# Interface review of a minibinder against a KfrA-domain protein

The surface covered by this binder ran from a short polar loop and an arginine-rich helix, through a proline-containing linker, to a helix lined with leucine and alanine. It belonged to a KfrA N-terminal DNA-binding domain-containing protein from Enterobacterales, possibly represented here by just one domain. All structures and effects on binding were computed, and none was tested experimentally.

Target sequence: MNISNDIRARIEAAAEALVSEGVNSPTNEQVRQKLGGGSLSHISPVMREWRRRLREQADTPALPVPDMLQQLAADLAARLWQQARELAEADAAAVREQADADIAQADEQRDEALDEVRRLEAELTYLRGVADERDQLRGQLEETRAALAESRTNNAVLQATADAGTRQLDDTRAELKLAREDTKALQAELLQLARAAGRQPDPAQTETGKE

Starting binder, 94 residues: MSAEELKQMALEVMKEAAKYHAEGELDPNGFAYFSMSASDGASPFLSYESELELLREFREAVDSLENITQAPREIAEDIIEELGERIEERRRSR

The predicted pose of the binder on its target:
Amino acid sequence: MNISNDIRARIEAAAEALVSEGVNSPTNEQVRQKLGGGSLSHISPVMREWRRRLREQADTPALPVPDMLQQLAADLAARLWQQARELAEADAAAVREQADADIAQADEQRDEALDEVRRLEAELTYLRGVADERDQLRGQLEETRAALAESRTNNAVLQATADAGTRQLDDTRAELKLAREDTKALQAELLQLARAAGRQPDPAQTETGKE
Amino acid sequence: MSAEELKQMALEVMKEAAKYHAEGELDPNGFAYFSMSASDGASPFLSYESELELLREFREAVDSLENITQAPREIAEDIIEELGERIEERRRSR
């Protein structure tokens, strides 16, 4: 926990004031009361460090440290070092294991996304092909419709031409028949006049009976 | 290695420091140094309950001895109260 330098200085000043007032080893509660309040969770770490510094600055002991106590402390220190190393190694392994798991999960998610992209791209390719076929068939249909319309127009023209030709033929035949009838009538009139001018007696009762 | 073994090693340093100090073989500064450094050094590796037990055992050991400076015991008592509050806060949040 990072304690601001201002807060740290105030706590340390309170502790030093208590020492000046004759309190040789101020408790955290005494410091809190000297400050007029405050959180013990903020005071405690500051006071632990302050006490540690005082222990390190203390005068050389008047008596040699007993050998047994030194050995016990050295054994504890070695054990604390070992424990700190083991904890650090375990923390590093745990972080690595979690990172590997996170990477594996991310890779799986990426692979799933790539599979979905491939599936969608295949669908788009298929649908584009269907759209192209549709457009091509529409074009062919329009061409066929246009060709059919042209054929129908041509057939109507040909039918009209044939009908007109038939009428012309019928008209010509009718004119020919009338011309033949007129010719026969004129021939009959000429014959009738020749008989009258020739003074042929009506011996031809067969003619006139007409005579 | 178990946390109980570490606690017992720290406690042994603390109790021997108190014993030597009561016997006049360790001055007050040495007693404070060895007892409080052992406790502070072990503290990060102990649960609140184990550290509480450690300090209570130290307090009992100091209380059983005569002619011993009281500052380490008073500091231990202060920390015991702090640990008790932290344990109680944890129980409420569950």

Each design was made from the running best and compared with it. Its edits, all in the binder, were carried forward only if it came out ahead.

## The two sides of the site

The first design combined F to P at position 45, E to G at 74 and E to K at 85. In helix 2, F45 had rested against target L80, Q83 and A84. In helix 4, E74 had grazed target S25 and T27, and E85 target L40. There was reason to expect much weaker binding, and no reliable complex emerged. Lost aromatic contact, helix disruption by proline or glycine, and charge reversal were all possible causes.

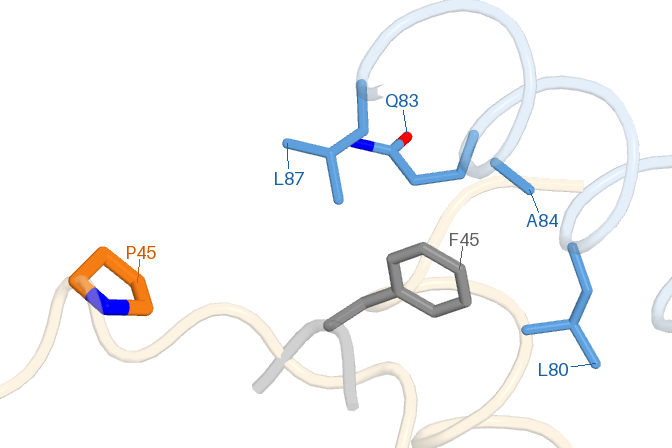
F to P at position 45, overlaid on the earlier pose near target L80, Q83, A84 and L87, with the old side chain gray, the new one orange and target residues blue. Throughout, dashed lines are the polar contacts of just the one model drawn; some don't hold up in repeat predictions, and the text doesn't count them.

Next came E to N at position 82, whose glutamate had hydrogen-bonded to target S44. With this edit, the complex was predicted to form about as readily. N82 found no lasting partner, and binder M36, D40 and E51 lost their contacts with target R55 and R48. These interactions apparently contributed little in this pose.

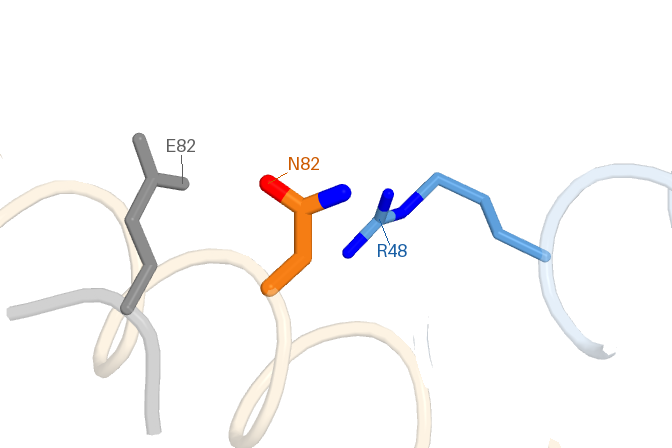
E to N at position 82 near target R48, with the old binder overlaid on the new pose.

A to K at position 42 replaced a helix 2 alanine that had only brushed target L80. In essence, the edit pushed predicted binding far downward. The binder could not be placed reliably, probably because a long, charged side chain suited this hydrophobic neighborhood poorly.

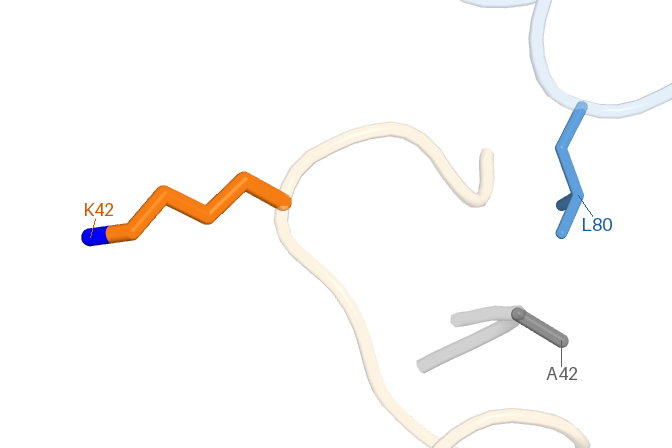
A to K at position 42 beside target L80, overlaid on the earlier pose.

Another design joined L to Y at position 6, D to Q at 40 and E to K at 74. L6, in helix 1, had lain against target R79 and L80, D40 had formed a salt bridge with target R55, and E74 had skimmed the target's polar loop. The variant's predicted affinity was lower than that of the running best. Y6 kept the leucine's partners and hydrogen-bonded to target Q83, but Q40 and K74 had no persistent contacts, and binder E51 lost its bridge to target R48. Reduced negative charge near the arginines may have outweighed the new bond.

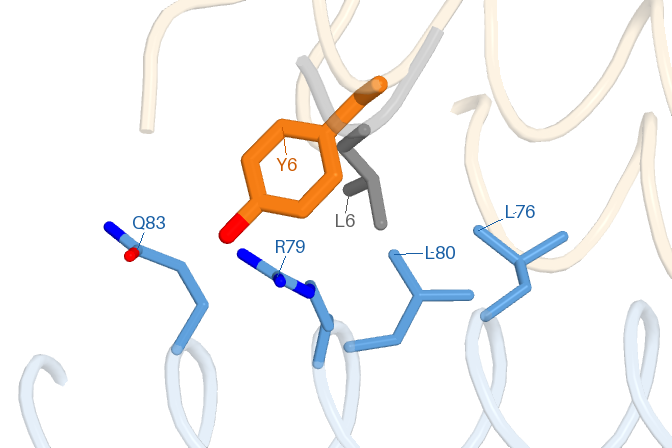
L to Y at position 6 among target L76, R79, L80 and Q83.

## The leucine-rich helix and its borders

M to L at position 9 came with Y to W at 33 and F to A at 34. M9 had spanned target D75, L76 and R79, Y33 had grazed target R55, and F34 had covered target V65, L69 and A73. Binding was expected to be much weaker, and the binder's placement became uncertain. All three edits reshaped side chains facing the target, so none could be singled out.

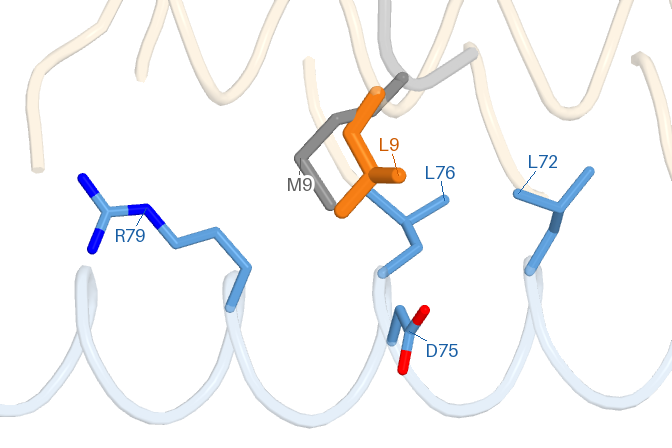
M to L at position 9 near target L72, D75, L76 and R79.

The next edits were S to D at position 37, G to Y at 41 and I to Q at 79. The old residues had lightly touched target R55, L80 and R48, respectively. The modeled complex formed about as readily as before. D37 gained a salt bridge to target R55 while binder M36 lost contact with it, perhaps an even trade. Y41 and Q79 only skimmed the target.

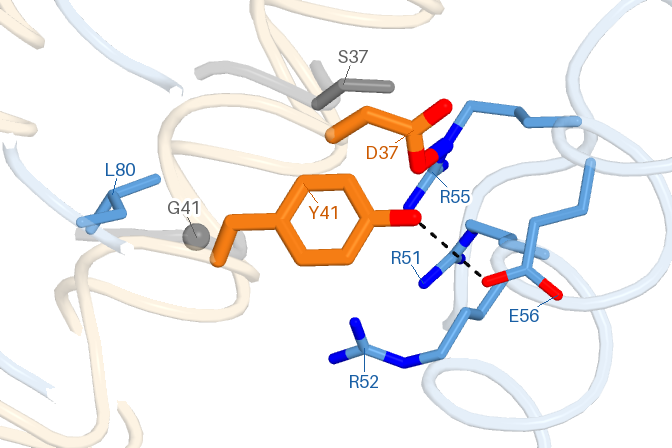
S to D at position 37 and G to Y at 41, with target R51, R52, R55, E56 and L80.

E to K at position 12 was combined with A to L at 17 and E to T at 85. E12 had leaned on target L72 and A17 on target L69, while E85 had brushed target L40. Together, the edits drove predicted binding sharply downward, leaving no dependable pose. Crowding at position 17 was plausible, as was the shift toward positive charge, but neither was isolated.

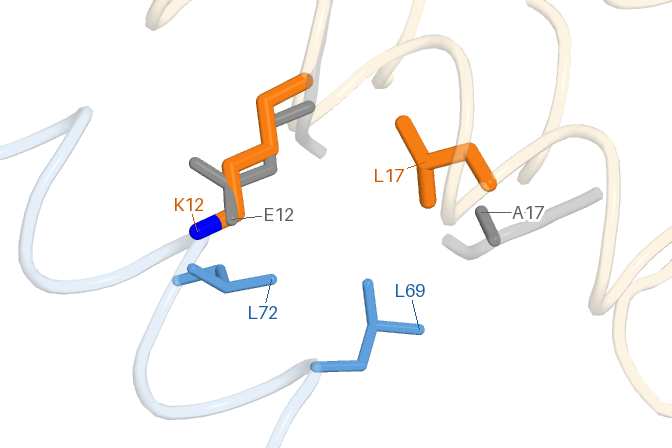
A to L at position 17 and E to K at 12 beside target L69 and L72, overlaid on the earlier pose.

## The arginine-rich helix and nearby contacts

I to L at position 75 changed a helix 4 residue that had rested on target R51. This variant had higher predicted affinity and became the running best. L75 only grazed target R55, but binder loop residue D27 gained contact with target A62 and L63, including a hydrogen bond to the L63 backbone. Binder A10 lost contact with target L76, as did M36 and D40 with target R55. The benefit may have come from a resettling of the whole binder.

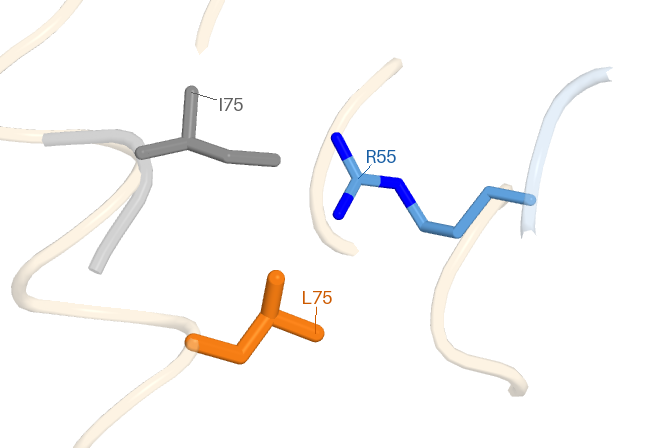
I to L at position 75 near target R55, with the old binder overlaid on the new pose.

A to V at position 42 enlarged the alanine at the edge of target L80. There was reason to expect neither stronger nor weaker binding. V42 lightly touched target L76 as well as L80. Compared with the earlier lysine, a small nonpolar side chain seemed easy to accommodate.

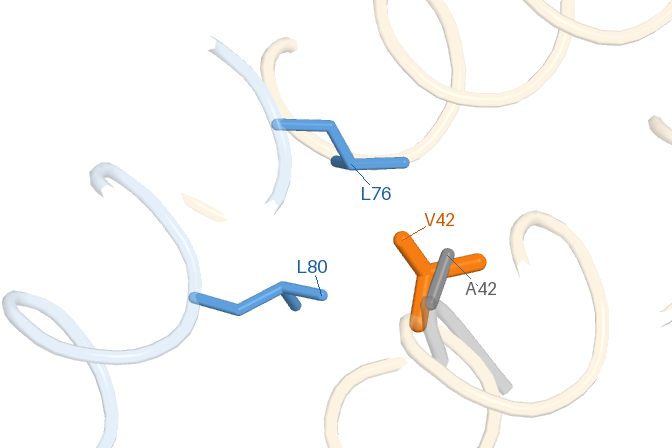
A to V at position 42 beside target L76 and L80.

F to L at position 31 and P to K at 72 accompanied a reversal, L to I at 75. F31 in helix 2 and P72 in helix 4 had lacked lasting target contacts, and L75 had grazed target R55. With these edits the complex was predicted to form more readily, and the design became the running best.

L31 and K72 likewise stayed clear of the target, while I75 brushed target S25 and R51. Binder E82 gained contact with target R52, and the contacts of binder L6 with target Q83 and of D27 with target A62 diminished. The effect may have been indirect, through the binder's fold or helix placement. Leucine at 75 was evidently not required.

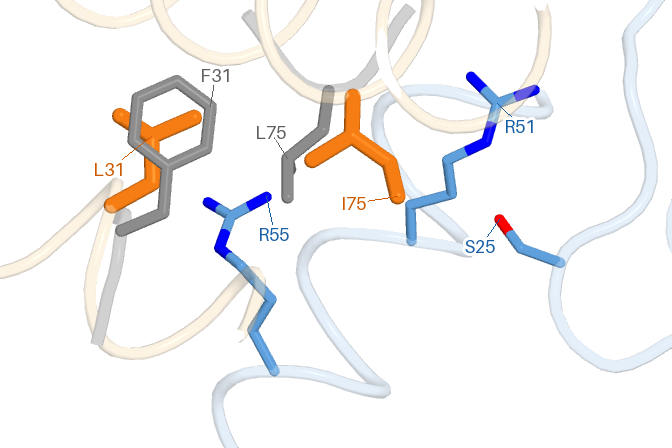
L to I at position 75 and F to L at 31, with target S25, R51 and R55.

## The loops and their neighboring helices

A to S at position 71 altered a helix 4 alanine that sat against target S25. The edit moved predicted binding essentially nowhere. S71 kept the contact, suggesting that either small side chain fitted this polar edge.

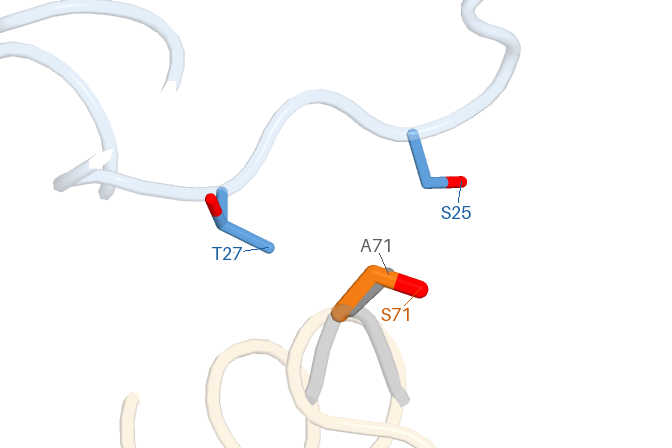
A to S at position 71 beside target S25 and T27.

F to A at position 34, now alone, removed the ring that had covered target V65, L69 and A73. The variant's predicted affinity was similar to that of the running best. A34 just reached target L69, and binder D27 regained closer contact with target A62. Despite its broad contact, the ring appeared dispensable in this background.

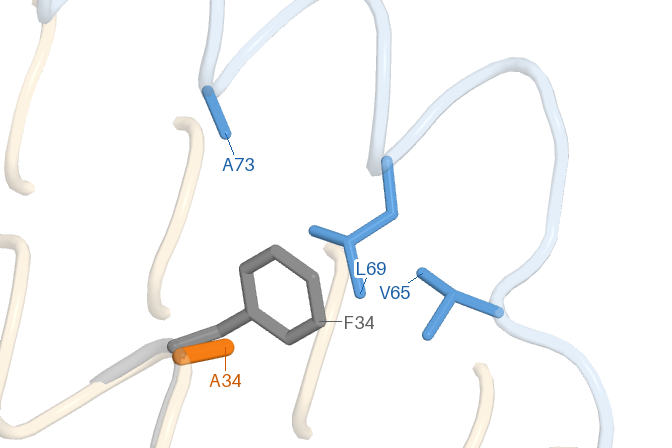
F to A at position 34 with target V65, L69 and A73.

V to D at position 13 came with N to L at 29 and D to Y at 78. V13 had nestled against target L72 and L76, and N29 against target R55. D78 had touched target R48 and formed a salt bridge with R51. There was reason to expect far weaker binding, and no trustworthy pose was found. A charge placed against leucines and the removal of an acid beside arginines were both credible explanations.

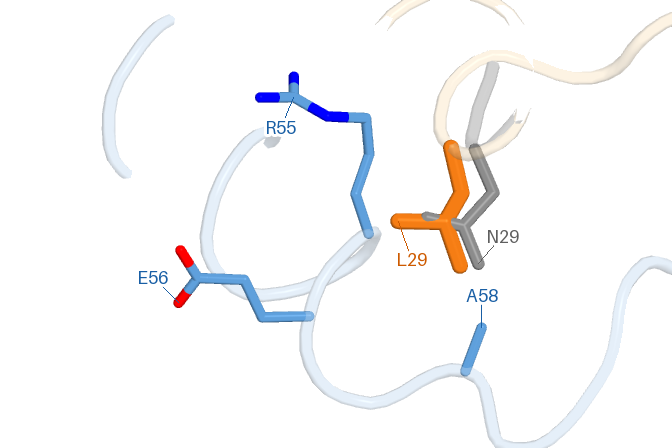
N to L at position 29 near target R55, E56 and A58, overlaid on the earlier pose.

D to E at position 78 lengthened the acid that had engaged target R48 and R51. With this edit, the complex was predicted to form less readily. Yet E78 retained both partners and the salt bridge, and binder E81 gained a bridge to target R48. The contacts did not explain the decline.

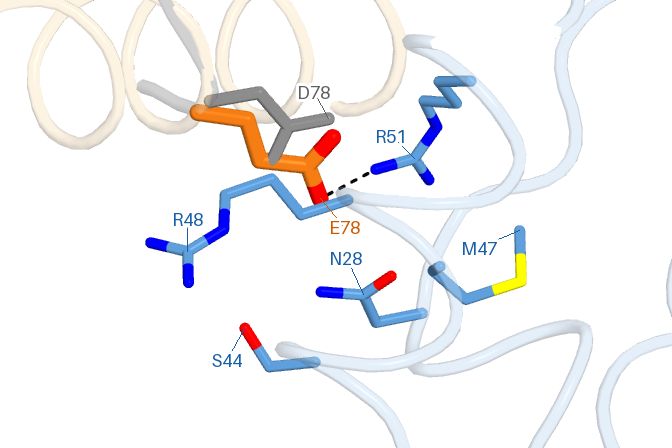
D to E at position 78 among target N28, S44, M47, R48 and R51.

M to K at position 9 was joined by F to A at 34 and A to S at 42. M9 had lain across target D75, L76 and R79, F34 had covered target V65, L69 and A73, and A42 had grazed target L80. The set pushed predicted binding steeply downward, and no convincing complex remained. Since A34 alone had been tolerated, suspicion fell on the added polarity at 9 and 42, or on the combination.

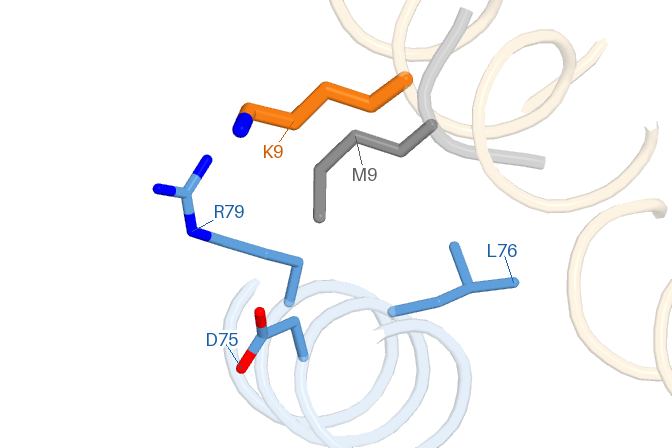
M to K at position 9 near target D75, L76 and R79, overlaid on the earlier pose.

D to E at position 27 extended the loop residue that had hydrogen-bonded to the backbone of target A62. Predicted affinity for this variant was about level with the running best. E27 lay along target P61, A62 and L63 and bonded to the backbones of the latter two, while binder L6 reached target Q83. Extra contact with this possibly mobile linker seemed to add little.

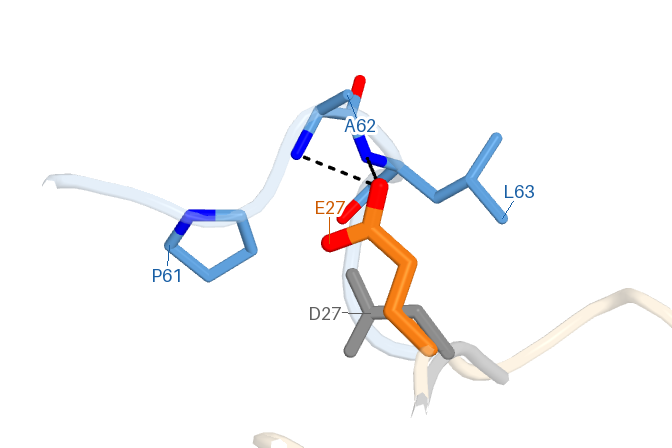
D to E at position 27 along target P61, A62 and L63.

E to L at position 82 removed an acid that by then formed salt bridges with target R52 and R55. There was reason to expect weaker binding. L82 merely brushed those arginines, so the lost charge pairing was the likely cause. Asparagine had been tolerated here earlier, but in a pose where E82 bonded to target S44 instead.

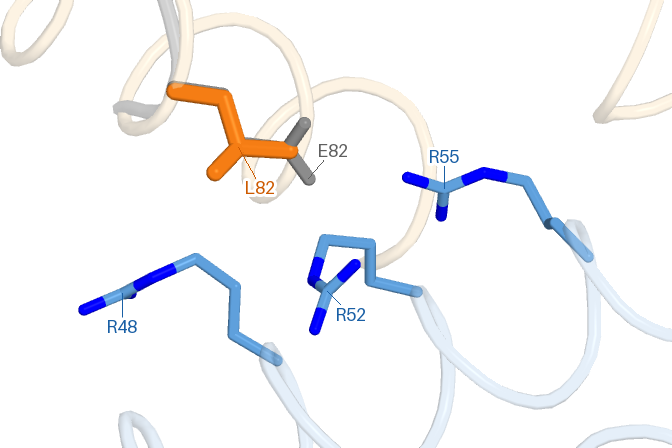
E to L at position 82 near target R48, R52 and R55.

## The interface as a whole

The best design overall was the one that introduced L31 and K72 and restored I75.

Final binder: MSAEELKQMALEVMKEAAKYHAEGELDPNGLAYFSMSASDGASPFLSYESELELLREFREAVDSLENITQAKREIAEDIIEELGERIEERRRSR

Its modeled interface was well defined, and its predicted binding was far better than at the start. The only net edits were F to L at position 31 and P to K at 72, neither tried alone. Although both lacked lasting target contacts, helix 4 now sat differently. Binder E74 had replaced D78 at target T27 and N28, and D78 and E82 had paired with arginines.

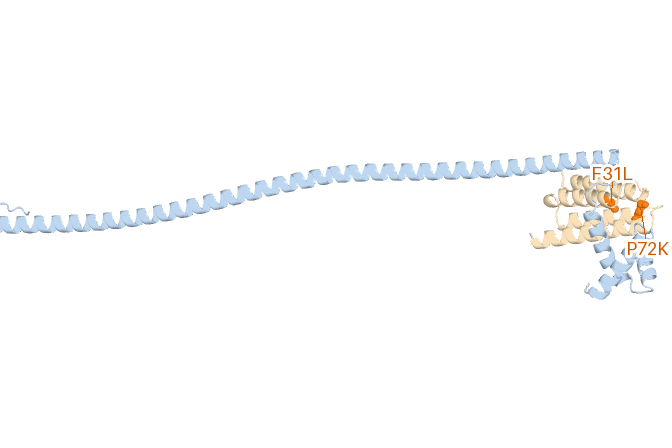
The final complex, with the target pale blue, the binder pale orange and side chains that differ from the start as orange spheres.

The predictions favored a binder that met two kinds of surface. Along target L69, L72, L76 and L80, they favored nonpolar side chains, supplied by binder L6, M9, V13, A17 and F45, although the evidence for these came from contacts and combined edits. Position 42 suited a small nonpolar residue, and the ring at 34 appeared optional. Across target R48, R51, R52 and R55, they favored the acidic face formed by binder E74, D78, E81, E82 and E85, with the clearest support for aspartate at 78 and glutamate at 82. The changes to avoid were lysine at 42, a longer acid at 78, a hydrophobic replacement at 82 and, less certainly, new charges against the target's leucines. Added contacts alone did not reliably improve predicted binding.